# Side chains at the interface of a minibinder and a hemerythrin family protein

The target was a hemerythrin family protein from Syntrophales, possibly a single domain of it: MAGIPHLQWSQSLSVRVDGIDAQHKKLFEITNHLIDVFEAGSGDFLTVISELVEYTTVHFHDEQMVMMNAKFPGLAPHTAEHDKFIAKVEEFLQAYGEGRSDTGSTMVVFLKDWLFAHTSGLDMEYAQFLAKNSAKTKAF

The starting design was a 68-residue minibinder: MSERKEKYYERYKRIIERAKGLSAEEKEKLVEKARRRLESFPDSSFDRYAALAILIEIVKDMIKLANQ

Predicted structure:
Amino acid sequence: MAGIPHLQWSQSLSVRVDGIDAQHKKLFEITNHLIDVFEAGSGDFLTVISELVEYTTVHFHDEQMVMMNAKFPGLAPHTAEHDKFIAKVEEFLQAYGEGRSDTGSTMVVFLKDWLFAHTSGLDMEYAQFLAKNSAKTKAF
Amino acid sequence: MSERKEKYYERYKRIIERAKGLSAEEKEKLVEKARRRLESFPDSSFDRYAALAILIEIVKDMIKLANQ
Repeated sequence: MAGIPHLQWSQSLSVRVDGIDAQHKKLFEITNHLIDVFEAGSGDFLTVISELVEYTTVHFHDEQMVMMNAKFPGLAPHTAEHDKFIAKVEEFLQAYGEGRSDTGSTMVVFLKDWLFAHTSGLDMEYAQFLAKNSAKTKAF
Repeated sequence: MSERKEKYYERYKRIIERAKGLSAEEKEKLVEKARRRLESFPDSSFDRYAALAILIEIVKDMIKLANQ
């Protein structure tokens, strides 16, 4: 059975905000570590989940501030997607604590897939908005 | 405890009550730990992320106890 594939950063994922790009790279690193720990059957699994959630907290706050400062009109629906992520993680942790089978693997796959889809999709909306506003300013 | 913290407390209690492999005494200790963790967190900085961090602590303890 094939293992869970690692996330790979590429320049196509850049939102053209250096601080946010660095955070995305770090989140990929932590998530890849989580995959490795999970597949090794290590007792550190929940500790790495804790690290990921803590870093995600900082990242979501900083990302929302970028959107707010740019007056991105999609801030509210983007924040709602962050809230849905937290709610889903809570749901997985509940199932995991209750001893439901396969919830560990389901959670790791969810976290990996969500992070990539969010970075490559939803985050690009505010990245495009920032680029359009910069281009309009410079068109002078 | 604030209204927001009480909502999370009730959720933690439900999770603990449904846990497998724990005695009633172990469940009571976990519920009390959840209360203390919530009460010790500053209200001014308490948010859903803090609540998630506390949940992770509780789940780690639940699994440790269930495996003993």

The site lay across target helices, where hydrophobic L46, V53, F60, I86, V89 and L93 were bordered by polar D83, E90, Q94 and E98. The binder's third helix covered the hydrophobic patch, and its first helix met the polar edge.

Every structure and binding outcome described here was predicted by computation, and none was measured. Each candidate made one replacement in the current lead, the best design up to that point.

## The third helix and the hydrophobic patch

The first candidate changed I to V at position 63, which rested against target Y96. According to the structural model, binding increased, and this became the current lead. V63 touched both L46 and Y96 of the target, suggesting that the shorter branch fitted better there.

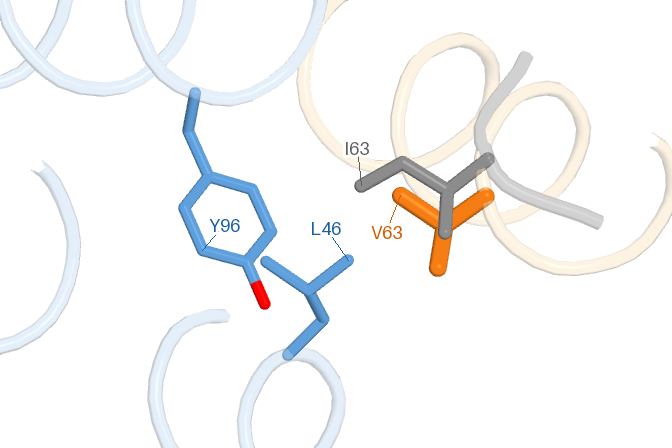
I to V at position 63 is shown near target L46 and Y96, with the old side chain gray, the new one orange and target residues blue. In every panel, a dashed line is a polar contact in that particular model; the discussion ignores those that don't recur across predictions.

R to E at position 48 replaced a residue that touched target I86 and A87 and formed a salt bridge with E90. With this replacement, the binder was predicted to bind far more loosely. E48 lost those contacts and sat near target D83, so repulsion between the acids probably contributed.

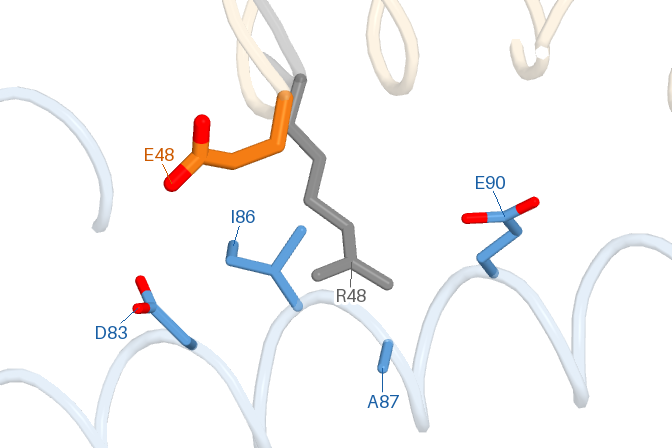
R to E at position 48 is shown with target D83, I86, A87 and E90.

I to H at position 56 altered a contact with target S50, V53 and L93. Its computed binding was judged worse than the current lead's. H56 hydrogen-bonded to the target backbone at L46 but left V53, apparently a poor exchange for hydrophobic packing.

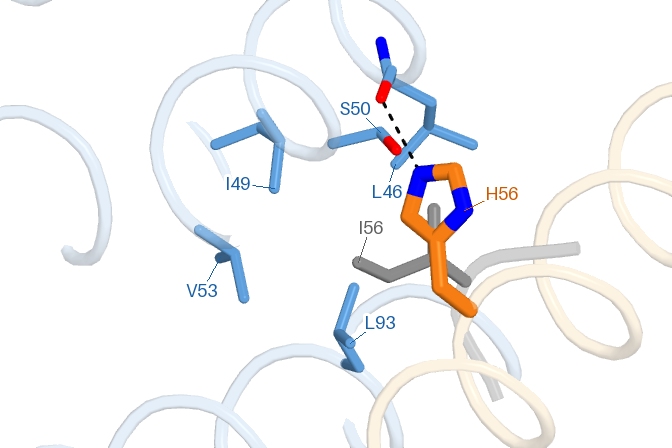
I to H at position 56 is shown with target L46, S50, V53 and L93.

Y to W at position 49 enlarged a ring lying against target T57 and I86. Predicted affinity was similar, and Y49 stayed. Tryptophan also reached target V53, T56 and F60, but binder L52 lost target I86 and binder V59 lost target L46, perhaps cancelling the gain.

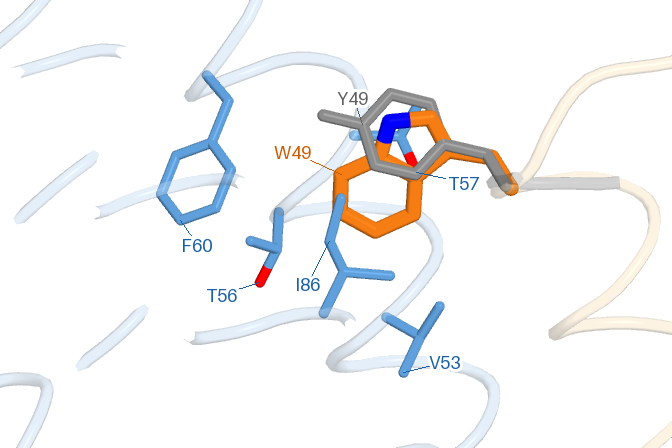
Y to W at position 49 is shown with target V53, T56, T57, F60 and I86.

R to W at position 48 exchanged the arginine beside target I86, A87 and E90 for a large ring. Modelled binding deteriorated sharply. W48 lay against target T56, T57, F60 and I86, while binder Y49 shifted from target I86 to V53 and E54. The ring may have displaced its neighbor.

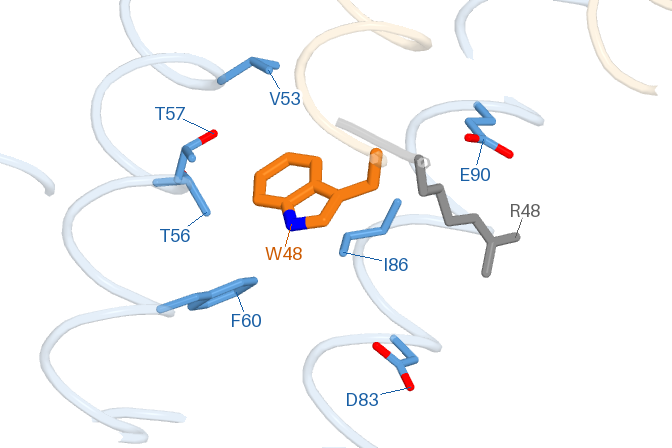
R to W at position 48 is shown with target T56, T57, F60, I86 and E90.

L to F at position 52 changed a residue nestled among target V53, I86, V89, E90 and L93. With phenylalanine in the sequence, expected affinity was far lower. F52 missed I86, and binder V59 lost target L46 and G97, suggesting that the bulk disturbed the seating of the helix.

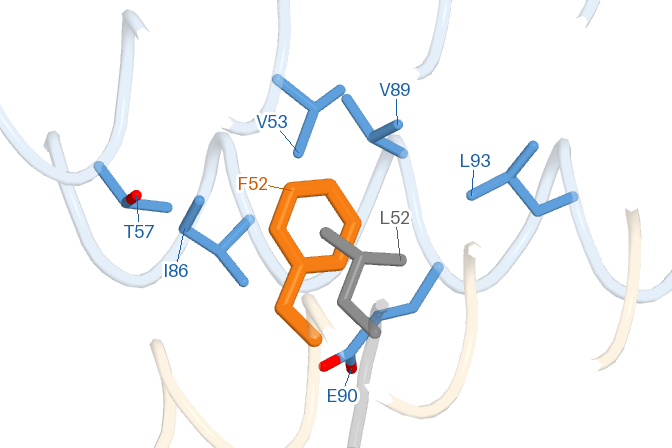
L to F at position 52 is shown with target V53, I86, V89, E90 and L93.

K to M at position 60 replaced a lysine that touched target L46 and hydrogen-bonded to T47. The model left binding essentially unaffected, and K60 was retained. Methionine kept the L46 contact without the hydrogen bond, which therefore seemed dispensable.

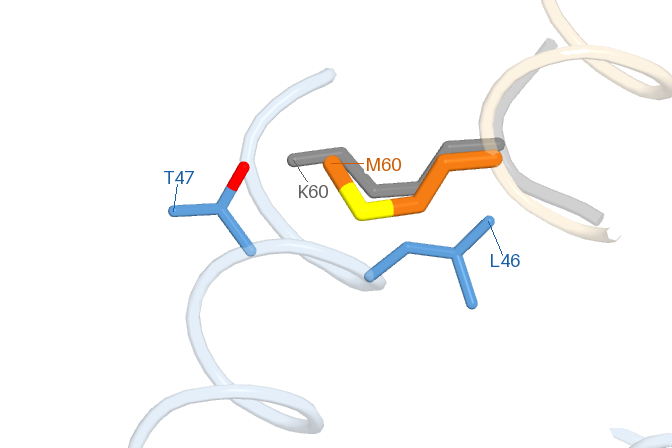
K to M at position 60 is shown with target L46 and T47.

R to Y at position 48 put a phenol ring where arginine met target I86, A87 and E90. The binder was predicted to hold the target more loosely. Of these partners Y48 kept only I86, perhaps because a rigid ring could not follow the surface as a flexible chain did.

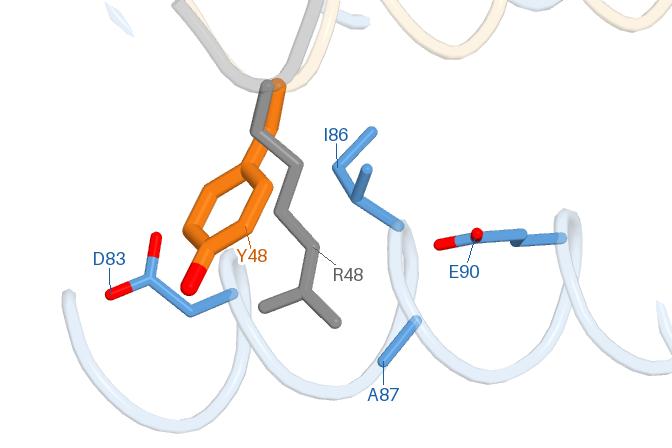
R to Y at position 48 is shown with target D83, I86, A87 and E90.

## Along the target helix from E90 to G97

I to T at position 15, in the binder's first helix, changed a residue leaning on target Q94. Its computed binding was judged far better, and T15 joined V63 in the current lead. Threonine still touched Q94, so the contacts did not explain the gain, although a small polar group plausibly suited this polar edge.

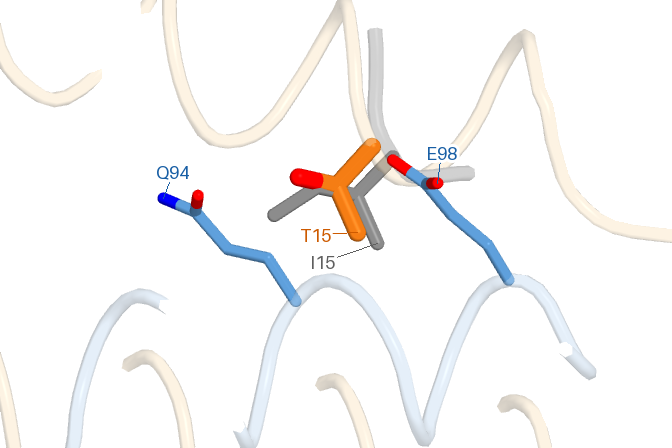
I to T at position 15 is shown with target Q94 and E98.

V to A at position 59 shortened a third-helix residue touching target L46 and G97. Predicted affinity was far lower than the current lead's. Alanine only grazed target L46, L93 and G97, probably leaving a gap.

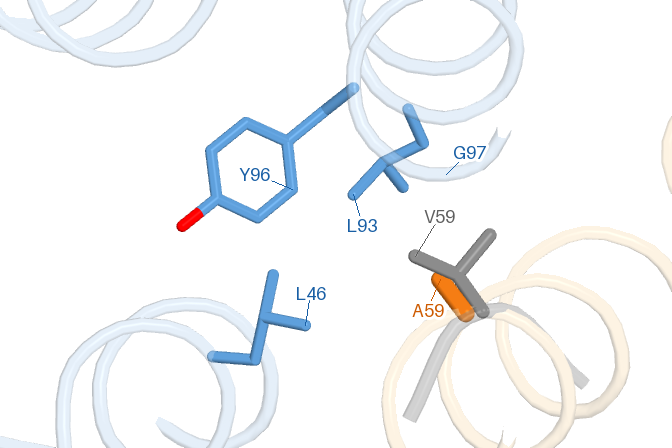
V to A at position 59 is shown with target L46, L93, Y96 and G97.

L to Y at position 55, one turn away, altered a contact with target E90, L93 and Q94. Binding was expected to deteriorate greatly. Tyrosine kept those partners, but binder T15 lost target Q94, and binder V59 lost target L46 and G97. The ring may have propped the surfaces apart.

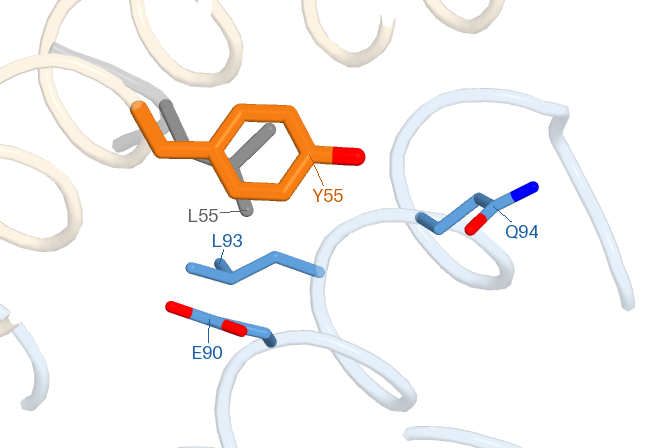
L to Y at position 55 is shown with target E90, L93 and Q94.

Y to K at position 8 replaced a first-helix ring that scarcely reached target E90. With lysine in place, predicted affinity was higher, and K8 entered the current lead. It formed a salt bridge with E90, while binder Y12 and R11 gained hydrogen bonds to target E90 and Q94, respectively. This polar network probably accounted for the gain.

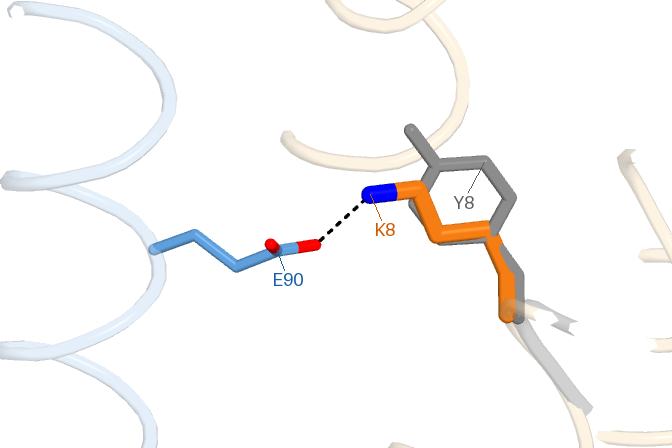
Y to K at position 8 is shown with target E90.

L to Q at position 55 introduced an amide where leucine met target E90, L93 and Q94. According to the model, binding decreased. Q55 kept L93 and hydrogen-bonded to the E90 backbone, but E90 lost its salt bridge with binder R11 and its contacts with binder Y12. Those losses apparently outweighed new contacts at target G97 and E98.

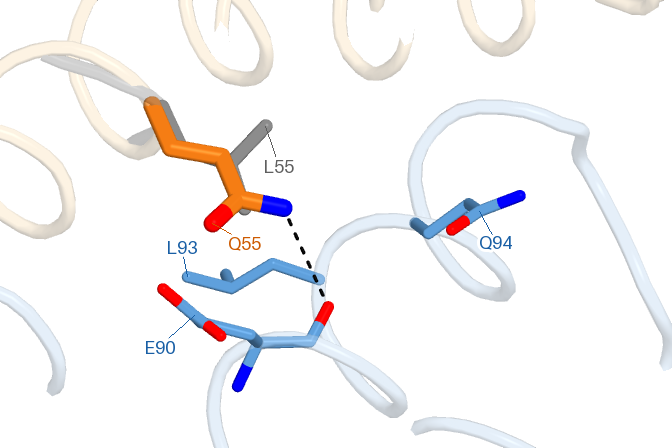
L to Q at position 55 is shown with target E90, L93 and Q94.

## The rim and the supporting helix

R to M at position 48 replaced an arginine that now touched target D83 and I86, forming a salt bridge with D83. The binder was predicted to bind about as before, and R48 stayed. Methionine lay along target D83, I86 and A87, suggesting that a long, flexible chain mattered more than positive charge.

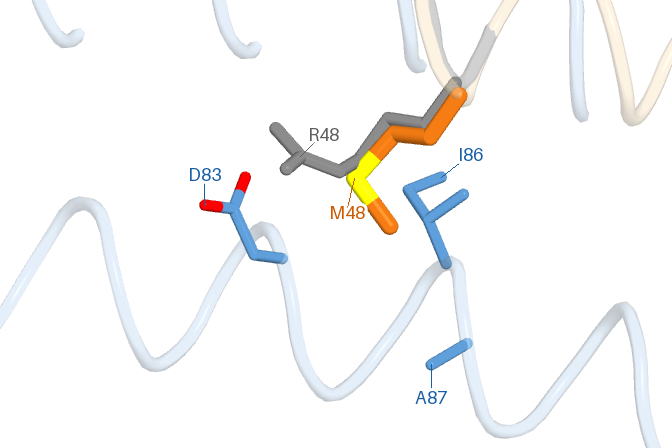
R to M at position 48 is shown with target D83, I86 and A87.

V to I at position 31 changed a second-helix residue with no lasting target contact. Computed binding was judged about equivalent, so V31 remained. Isoleucine made no lasting contact either, which probably explained the indifference.

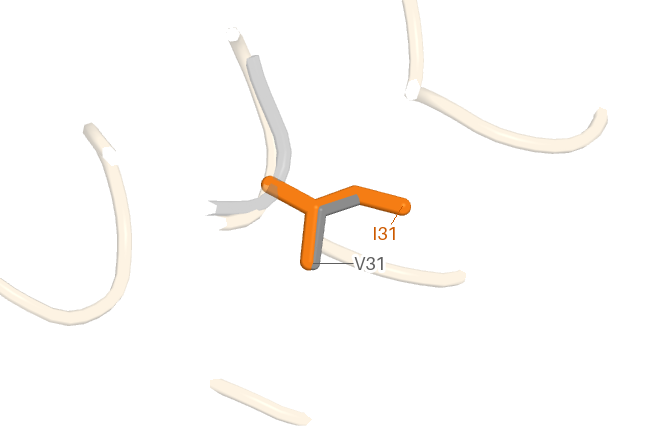
V to I at position 31 is shown, with no target residue near enough to draw.

K to Y at position 20 altered a loop residue whose backbone hydrogen-bonded to that of target E98. Predicted affinity was similar, and K20 was kept. Tyrosine added a contact with target G99 and preserved the backbone bond, which presumably depended little on the side chain.

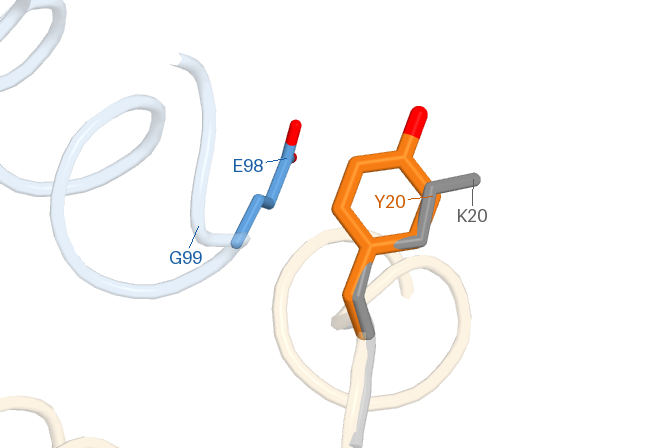
K to Y at position 20 is shown with target E98 and G99.

## The surface around target L93

L to F at position 52 was tried again, now alongside K8 and T15, with leucine still contacting target V53, I86, V89, E90 and L93. Once phenylalanine was present, expected affinity was lower. It again missed I86, and target E90 lost its salt bridge with binder R11 and its contacts with binder Y12. The ring seemed too bulky in either background.

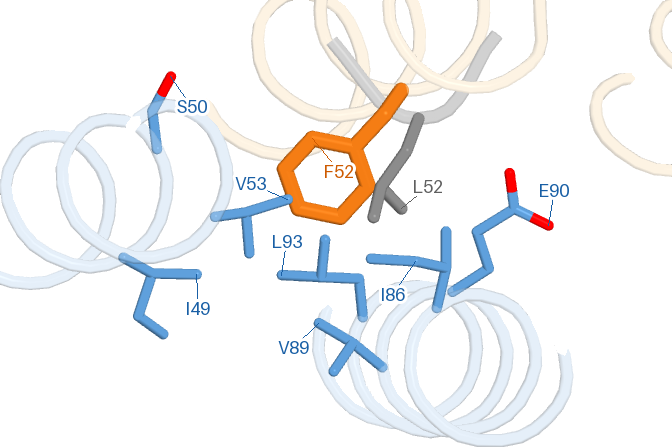
L to F at position 52 is shown with target I49, S50, V53, I86, V89, E90 and L93.

V to M at position 59 lengthened the side chain touching target L46 and G97. Modelled binding deteriorated. Methionine reached target L46, L93 and Y96, but binder L52 and L55 lost target L93, and binder K20 lost its backbone bond to target E98. The longer chain probably crowded its neighbors.

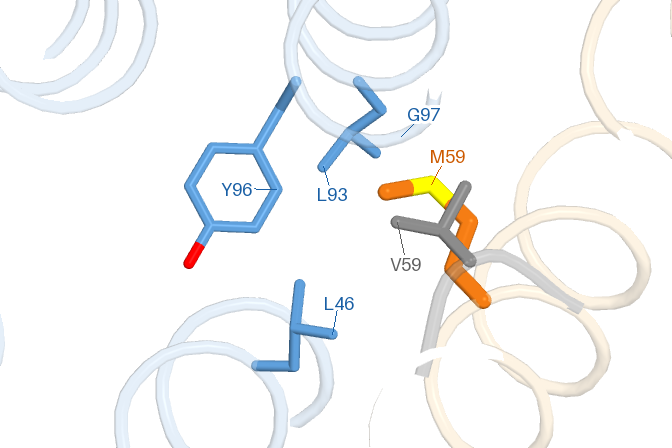
V to M at position 59 is shown with target L46, L93, Y96 and G97.

## The whole interface

The best design carried K8, T15 and V63, and was predicted to bind far better than the start, through a confidently modelled interface: MSERKEKKYERYKRTIERAKGLSAEEKEKLVEKARRRLESFPDSSFDRYAALAILIEIVKDMVKLANQ

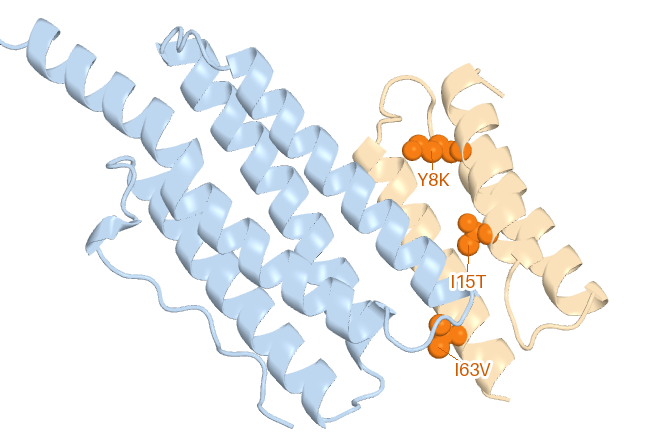
The final complex is shown with the target pale blue, the binder pale orange and the side chains that differ from the start as orange spheres.

On the hydrophobic patch, the predictions favored medium-sized aliphatic side chains: binder L52, L55, I56, V59 and V63, flanked by an aromatic residue at 49. They disfavored rings at 52 and 55, polar replacements at 55 and 56, and either shortening or lengthening V59. Extra contacts often came at a neighbor's expense.

At the polar edge, they favored lysine at 8, joining binder R11 and Y12 around target E90, and a small polar threonine at 15 beside target Q94. Binder position 48 did best with a long, flexible chain, arginine or methionine, and poorly with an acid or an aromatic ring. Positions 20, 31 and 60 tolerated the replacements tried, with no predicted benefit.